# Variants of a minibinder against a Methanoregulaceae response regulator receiver protein

The starting design is a 64-residue minibinder that lays an N-terminal loop and two helices against its target, a response regulator receiver protein from Methanoregulaceae. All structures and binding effects described here, however plausible, are computed rather than measured.

Target sequence: MSGETILVVEDEGLIALHMTEVLERAGYRISGTVYSGERALRTLDTSPQPDLVLMDIGLAGSIDGIETAKKIRQRFIFPIIFLTAYSDEARIEKAKEVSSTGFLVKPVTEEDLITAIRRALDQPAGS

Starting design: GKEPYESLQSMSQEELEHNLRRLFEGYARFKRAMARNGKPLDPALEELFLYLMRRARDALKQFQ

Folding the sequences together gives this model.
């Protein structure tokens, strides 16, 4: 199916586990699963670059998902797909400021997750 | 800090309870938003909410 690598940034363990189960079944590799923005940035500093990041928009901790994505964009251009709670339009609008992003409402169905990832990976990162 | 999980069985009781509360809250919000807008619930999304809540509840039985 793919072989692309995905970093999952999600602080709710059940949601993270569900997504990794779906993604591995679909043939993607999970480069890591981390529970905070700080940890995501550290992983990106010390490991090979993933092809895509799934990022909870409302991460707990010192930086949320939007701030994490802004820091990622200082160095990287791979697509980021934000995971959002239902009816979180304010965060979605703010997150649109980050280039090359997509959005999914959690919990995410298998079909929606795979479709969103394929779309993001098929788009040119820059141009 | 938190560690990645290989399976539902490795989650702590506290984490499972937290996740279950978040799922209940999310499902209630989803239903209210659909009712407010006069829209039917997406069956696939409703089924997914219920499935994940059931998985968490079943895993919590190990602590009884």
């Amino acid at each position: 199916m793919s072989g692309e690598t995905i970093l999952v940034v999600e602080d709710e363990g059940l949601i993270a586990l569900h997504m990794t189960e779906v993604l591995e079944r679909a043939g993607y590799r999970i480069s890591g699963t981390v529970y905070s923005g700080e940890r995501a940035l550290r992983t990106l500093d010390t490991s090979p670059q993933p092809d895509l990041v799934l990022m909870d928009i409302g991460l707990a901790g010192s930086i949320d998902g939007i701030e994490t994505a802004k820091k990622i964009r200082q160095r990287f251009i791979f697509p980021i797909i934000f995971l959002t709670a239902y009816s979180d339009e304010a965060r979605i609008e703010k997150a649109k400021e980050v280039s090359s992003t997509g959005f999914l409402v959690k919990p995410v169905t298998e079909e929606d997750l795979i479709t969103a990832i394929r779309r993001a990976l098929d788009q040119p990162a820059g141009s | 800090g938190k560690e990645p999980y290989e399976s539902l069985q490795s989650m702590s009781q506290e984490e499972l309870e937290h996740n279950l509360r978040r799922l209940f809250e999310g499902y209630a919000r989803f239903k209210r938003a659909m009712a407010r807008n006069g829209k039917p619930l997406d069956p696939a999304l409703e089924e997914l909410f219920l499935y994940l809540m059931r998985r968490a509840r079943d895993a919590l039985k190990q602590f009884q």

In the binder's loop, Lys2 and Pro4 rest against target Tyr35 and Thr33, while Leu8 and Met11 cover target Gly13, Leu14 and Leu17. On the first helix, Asn19 hydrogen-bonds to the backbone of target Gly13 and Leu14, and Arg22 forms a salt bridge with target Glu12. Further along, Leu23 meets target Leu14, and Phe30, Ala33 and Met34 gather around target Tyr86.

On the second helix, Leu48, Phe49 and Leu52 cover a patch formed by target His18, Pro107, Val108 and Thr109, and Arg55 pairs with target Glu21. Residues belong to the binder unless marked as the target's. Each variant is built on and compared with the reference, meaning the best design so far.

## 1. Glu3 to Pro and Arg29 to Ala

Changing Glu3 to Pro and Arg29 to Ala gives a better predicted binder. Position 3 trades a faint contact with target Tyr35 for one with target Thr33. Ala29 loses the arginine's light touch on target Tyr86, and Ala33 and Met34 also ease off that ring. These contacts do not explain the gain, and neither edit can be credited alone. Both are carried forward in the new reference.

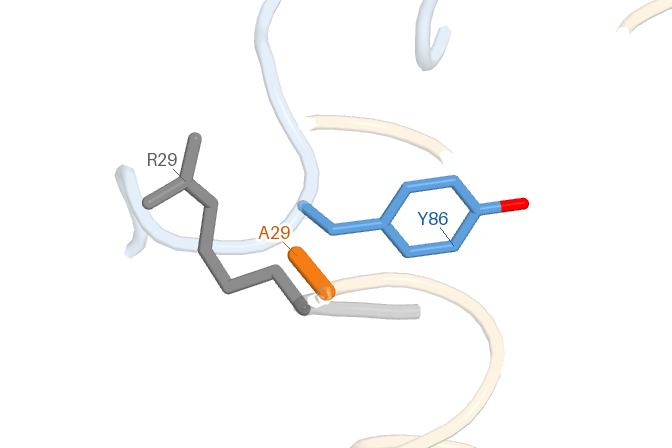
Arg29 to Ala beside target Tyr86, with the old side chain in gray, the new one in orange and the target in blue. Here and below, any dashes link polar atoms that lie close in one sampled model; the text follows the consensus of the predictions, so the two can differ.

## 2. Leu8 to Pro

With Leu8 changed to Pro, the design is far less likely to bind, by the model. Leu8 lies against target Leu14 and Leu17, but the variant cannot be placed reliably on the target. Proline restricts the backbone and may alter how the loop settles in this particular design, though there are no new contacts to confirm this. The reference stays.

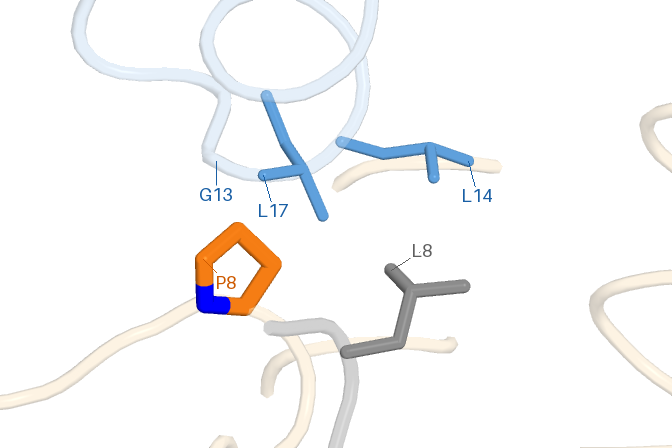
Leu8 to Pro, laid onto the reference pose, near target Gly13, Leu14 and Leu17.

## 3. Pro3 to Arg

The edit Pro3 to Arg makes a much poorer predicted binder and is dropped. Pro3 only grazes target Thr33, yet the arginine variant has no dependable pose. So small a contact hardly accounts for the loss, which suggests that the proline helps shape the loop or that arginine is poorly tolerated here.

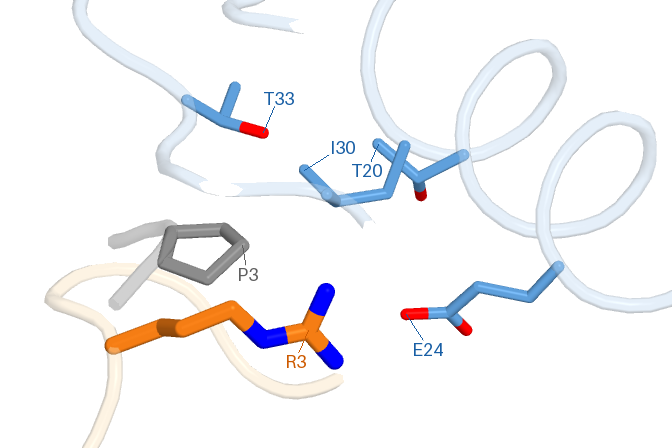
Pro3 to Arg, laid onto the reference pose, with target Thr20, Glu24, Ile30 and Thr33.

## 4. Glu6 to Tyr and Met11 to Lys

Together, Glu6 to Tyr and Met11 to Lys leave the design far less likely to bind, by the model. In the reference, Glu6 brushes target Leu17 and Met11 covers target Gly13, whereas the variant's placement is uncertain. A charge in place of the nonpolar methionine could be costly to bury, but the tyrosine may also contribute. Neither edit is kept.

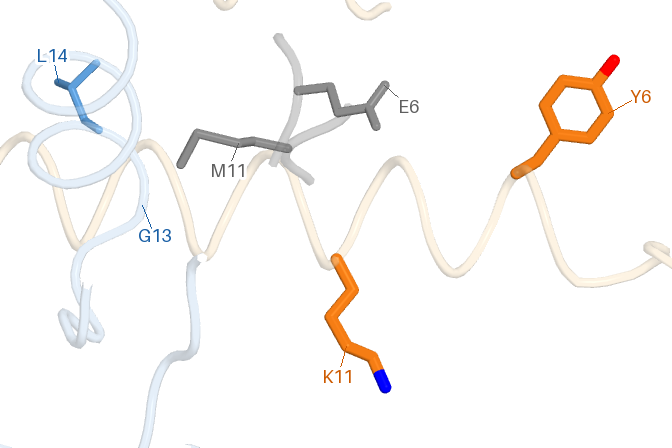
Met11 to Lys and Glu6 to Tyr, laid onto the reference pose, with target Gly13 and Leu14.

## 5. Pro4 to Ser and Asn19 to Arg

The variant carrying Pro4 to Ser and Asn19 to Arg is a far poorer predicted binder. Pro4 sits against target Thr33 and Tyr35, and Asn19 hydrogen-bonds to the backbone of target Gly13 and Leu14. After the edits, no trustworthy arrangement emerges. A long arginine probably cannot reproduce the short amide's bonds, although its effect cannot be separated from that of the serine. The reference is unchanged.

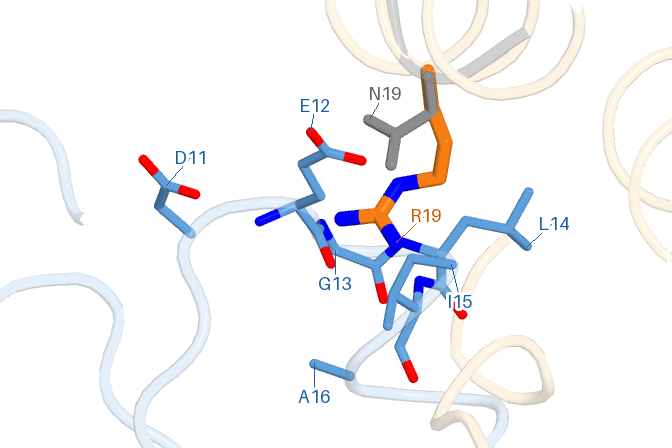
Asn19 to Arg, laid onto the reference pose, beside target residues Asp11 through Ala16.

## 6. Leu45 to Phe

Changing Leu45 to Phe yields a poorer predicted binder, so the edit is set aside. The leucine, on the second helix, rests against target Thr109. Phenylalanine gives up that contact and only skims target Tyr86, Val105 and Pro107, suggesting that its rigid ring finds no snug fit.

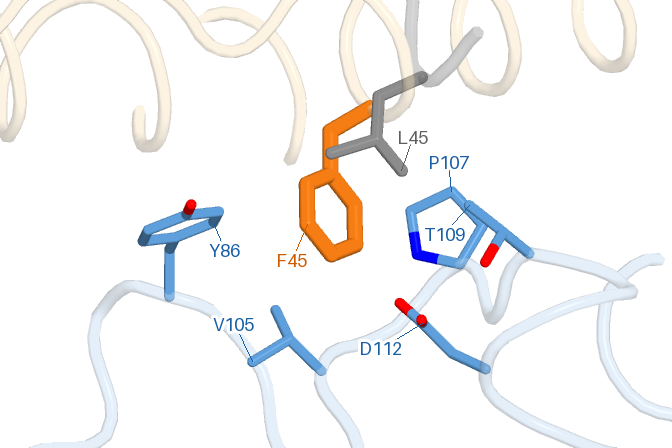
Leu45 to Phe among target Tyr86, Val105, Pro107 and Thr109.

## 7. Leu23 to Tyr and Met34 to Ile

With Leu23 to Tyr and Met34 to Ile, binding is much less likely, by the model. On the reference's first helix, Leu23 contacts target Leu14 and Met34 lightly touches target Tyr86. The variant has no reliable docking. A larger, more polar tyrosine might crowd target Leu14, or the branched isoleucine might strain the helix. Both edits are discarded.

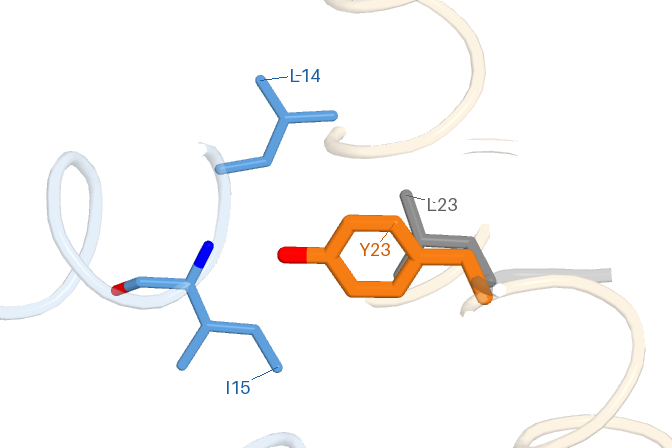
Leu23 to Tyr near target Leu14 and Ile15.

## 8. Leu48 to Ile

The edit Leu48 to Ile produces a poorer predicted binder. From the second helix, leucine reaches target His18, Pro107, Val108 and Thr109, while isoleucine retains only target Pro107 and Thr109. An unfavorable approach of Arg22 to target Lys106 also disappears, evidently without compensating. Since the two side chains are isomers, the position of the branch seems to matter. Leu48 stays.

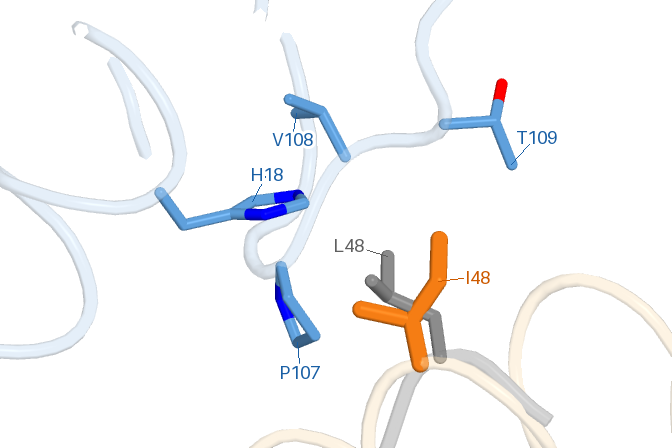
Leu48 to Ile against target His18, Pro107, Val108 and Thr109.

## 9. Gly1 to Asn

Changing Gly1 to Asn leaves the design about as likely to bind, by the model. Neither residue makes a lasting contact with the target, as is common at the free end of a chain. The edit is not carried forward.

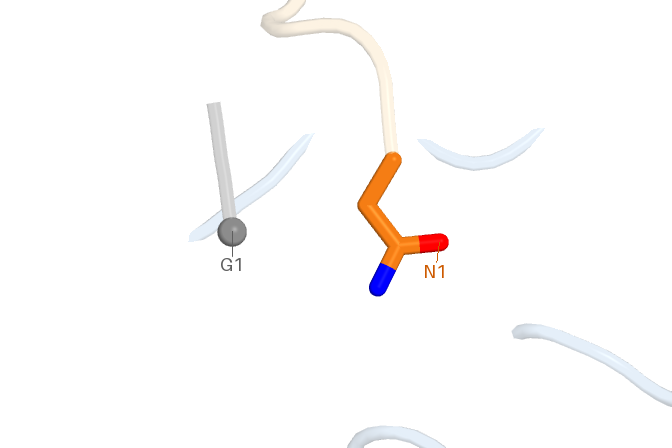
Gly1 to Asn, with the old binder laid onto the new pose and no target residue close enough to draw.

## 10. Leu45 to Lys

The edit Leu45 to Lys gives a better predicted binder and joins the reference. In place of leucine's contact with target Thr109, lysine hydrogen-bonds to the backbone of target Val105 and Pro107. Its flexible chain ends in an amino group suited to carbonyl oxygens, which likely explains its advantage over both leucine and phenylalanine. Elsewhere, Asn19 loses contact with target Glu12, and Arg22 no longer sits near the like charge of target Lys106.

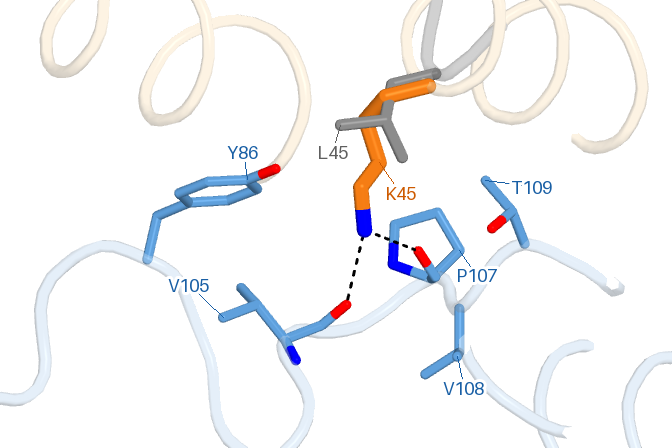
Leu45 to Lys with target Tyr86, Val105, Pro107, Val108 and Thr109.

## 11. Leu8 to Pro

Made in the current reference, Leu8 to Pro renders the design more likely to bind, by the model, and is carried forward. Proline keeps the contacts with target Leu14 and Leu17, and Met11 now reaches target Leu14 as well.

The same edit is strongly unfavorable in variant 2, which differs from this one only in having leucine at position 45. Perhaps Lys45 anchors the binder well enough for a stiffer loop to become useful. An edit's predicted effect can thus depend on a residue far away in the sequence.

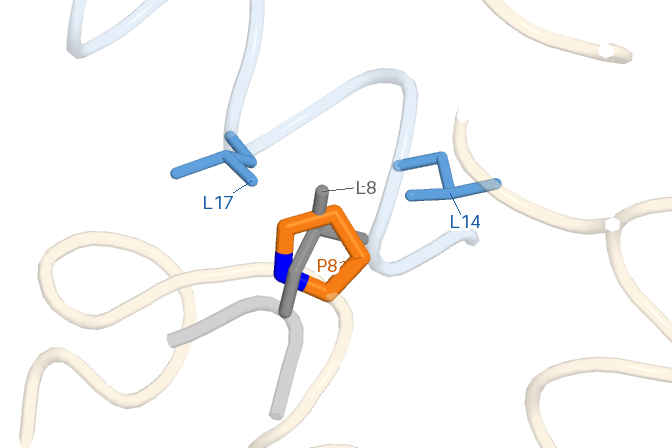
Leu8 to Pro beside target Leu14 and Leu17.

## 12. Pro4 to His and Met11 to Trp

Combining Pro4 to His with Met11 to Trp makes a comparable predicted binder. Histidine keeps the contact with target Thr33, adds a hydrogen bond to its backbone and, along with Lys2, engages target Tyr35. Tryptophan covers target Gly13 and Leu14 as methionine does. However, Arg36 loses a salt bridge with target Glu89, and Lys45 parts from target Tyr86. Gains and losses may cancel, and the reference stays.

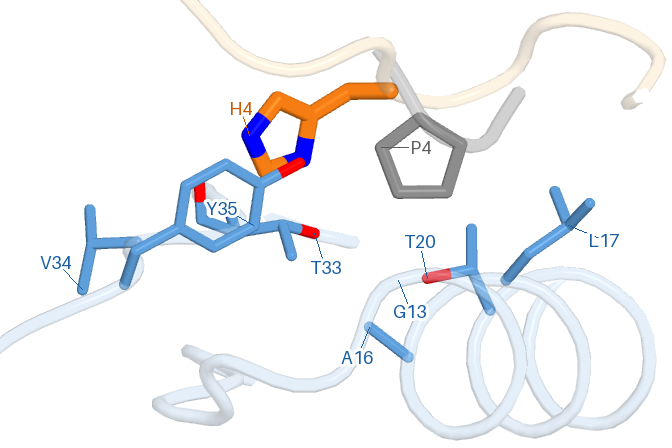
Pro4 to His near target Leu17, Thr33, Val34 and Tyr35.

## 13. Phe49 to Arg

With Phe49 changed to Arg, the design is a far poorer predicted binder. The phenylalanine, on the second helix, nestles against target Tyr86 and Pro107. Arginine keeps the latter contact and hydrogen-bonds to the backbone of target Lys106, but leaves the tyrosine. Also lost are the contacts of Arg36 with target Glu89, Lys45 with target Tyr86 and Leu52 with target Pro107. The new bond apparently cannot replace aromatic packing, and the edit is dropped.

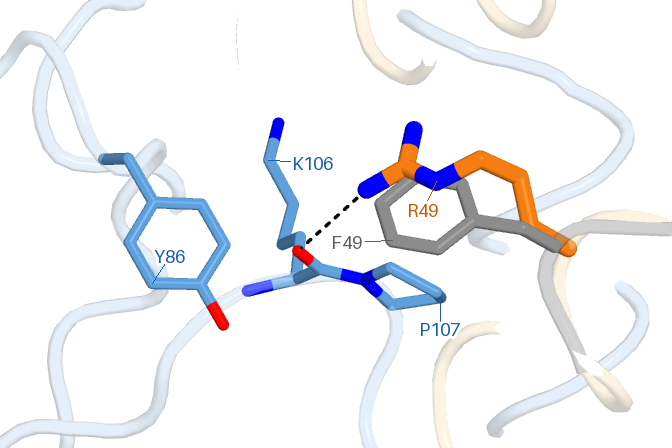
Phe49 to Arg with target Tyr86, Lys106 and Pro107.

## 14. Phe24 to Gln

After the edit Phe24 to Gln, binding is about as likely as before, by the model. This first-helix position has no consistent target contact with either side chain. Arg36 again separates from target Glu89, and Lys45 from target Tyr86, which suggests that those contacts are dispensable. The reference keeps Phe24.

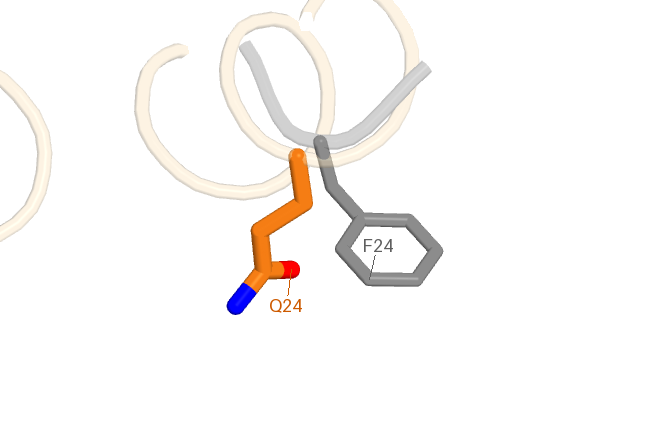
Phe24 to Gln, with no target residue near enough to be shown.

## 15. Tyr5 to Ile and Met11 to Tyr

The pair Tyr5 to Ile and Met11 to Tyr results in a poorer predicted binder. Position 5 grazes target Leu17 before and after. Tyr11 still covers target Gly13 and Leu14 and adds a hydrogen bond to the backbone of the former, while Lys45 loses contact with target Tyr86. These changes do not clearly explain the decline or show which edit causes it. Neither is kept.

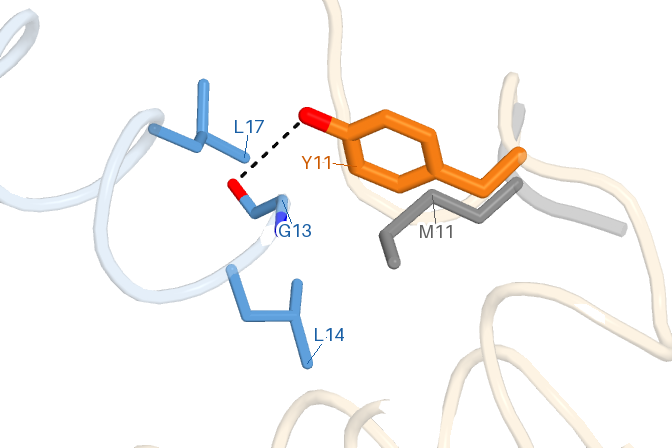
Met11 to Tyr beside target Gly13, Leu14 and Leu17.

## 16. Ala44 to His

Changing Ala44 to His gives a predicted binder roughly equal to the reference. Both residues only brush target Thr109, so this second-helix position appears to lie at the rim, where extra bulk matters little. The edit is not adopted.

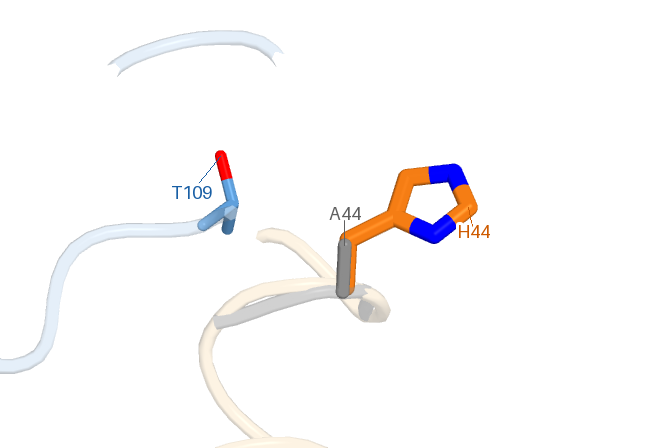
Ala44 to His near target Thr109.

## The final design and the target's preferences

Variant 11 is the best overall, carrying Glu3 to Pro, Leu8 to Pro, Arg29 to Ala and Leu45 to Lys. It is a far better predicted binder than the starting design, and its interface is modelled with confidence.

Final design: GKPPYESPQSMSQEELEHNLRRLFEGYAAFKRAMARNGKPLDPAKEELFLYLMRRARDALKQFQ

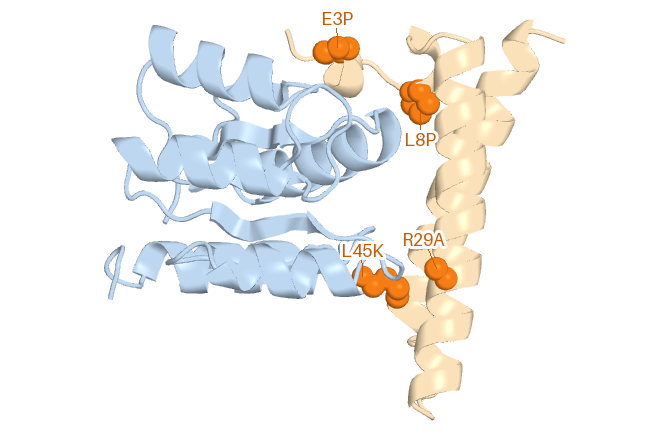
The final complex, with the target in pale blue, the binder in pale orange and the side chains that differ from the start as orange spheres.

The predictions favor nonpolar cover around target Pro107, supplied by leucine at position 48 and an aromatic ring at 49, with Leu52 alongside. At position 45 they prefer a long, flexible hydrogen-bond donor that reaches the target's backbone. Around target Gly13 and Leu14, the favored design uses the short amide of Asn19 for backbone hydrogen bonds and Pro8 and Met11 for nonpolar contact, although Pro8 helps only in the design containing Lys45. Pro4 on target Thr33, Ala29 and Phe30 on target Tyr86, and the salt bridges from Arg22 and Arg55 to target Glu12 and Glu21 extend the interface, but none is tested alone.

The single edits that the predictions disfavor are arginine at 3 or 49, phenylalanine at 45 and isoleucine at 48. Lysine or tyrosine at 11, arginine at 19 and tyrosine at 23 also warrant caution, though each appears only with a second edit. The edits tried at positions 1, 24 and 44, which have little or no target contact, leave predicted binding about the same.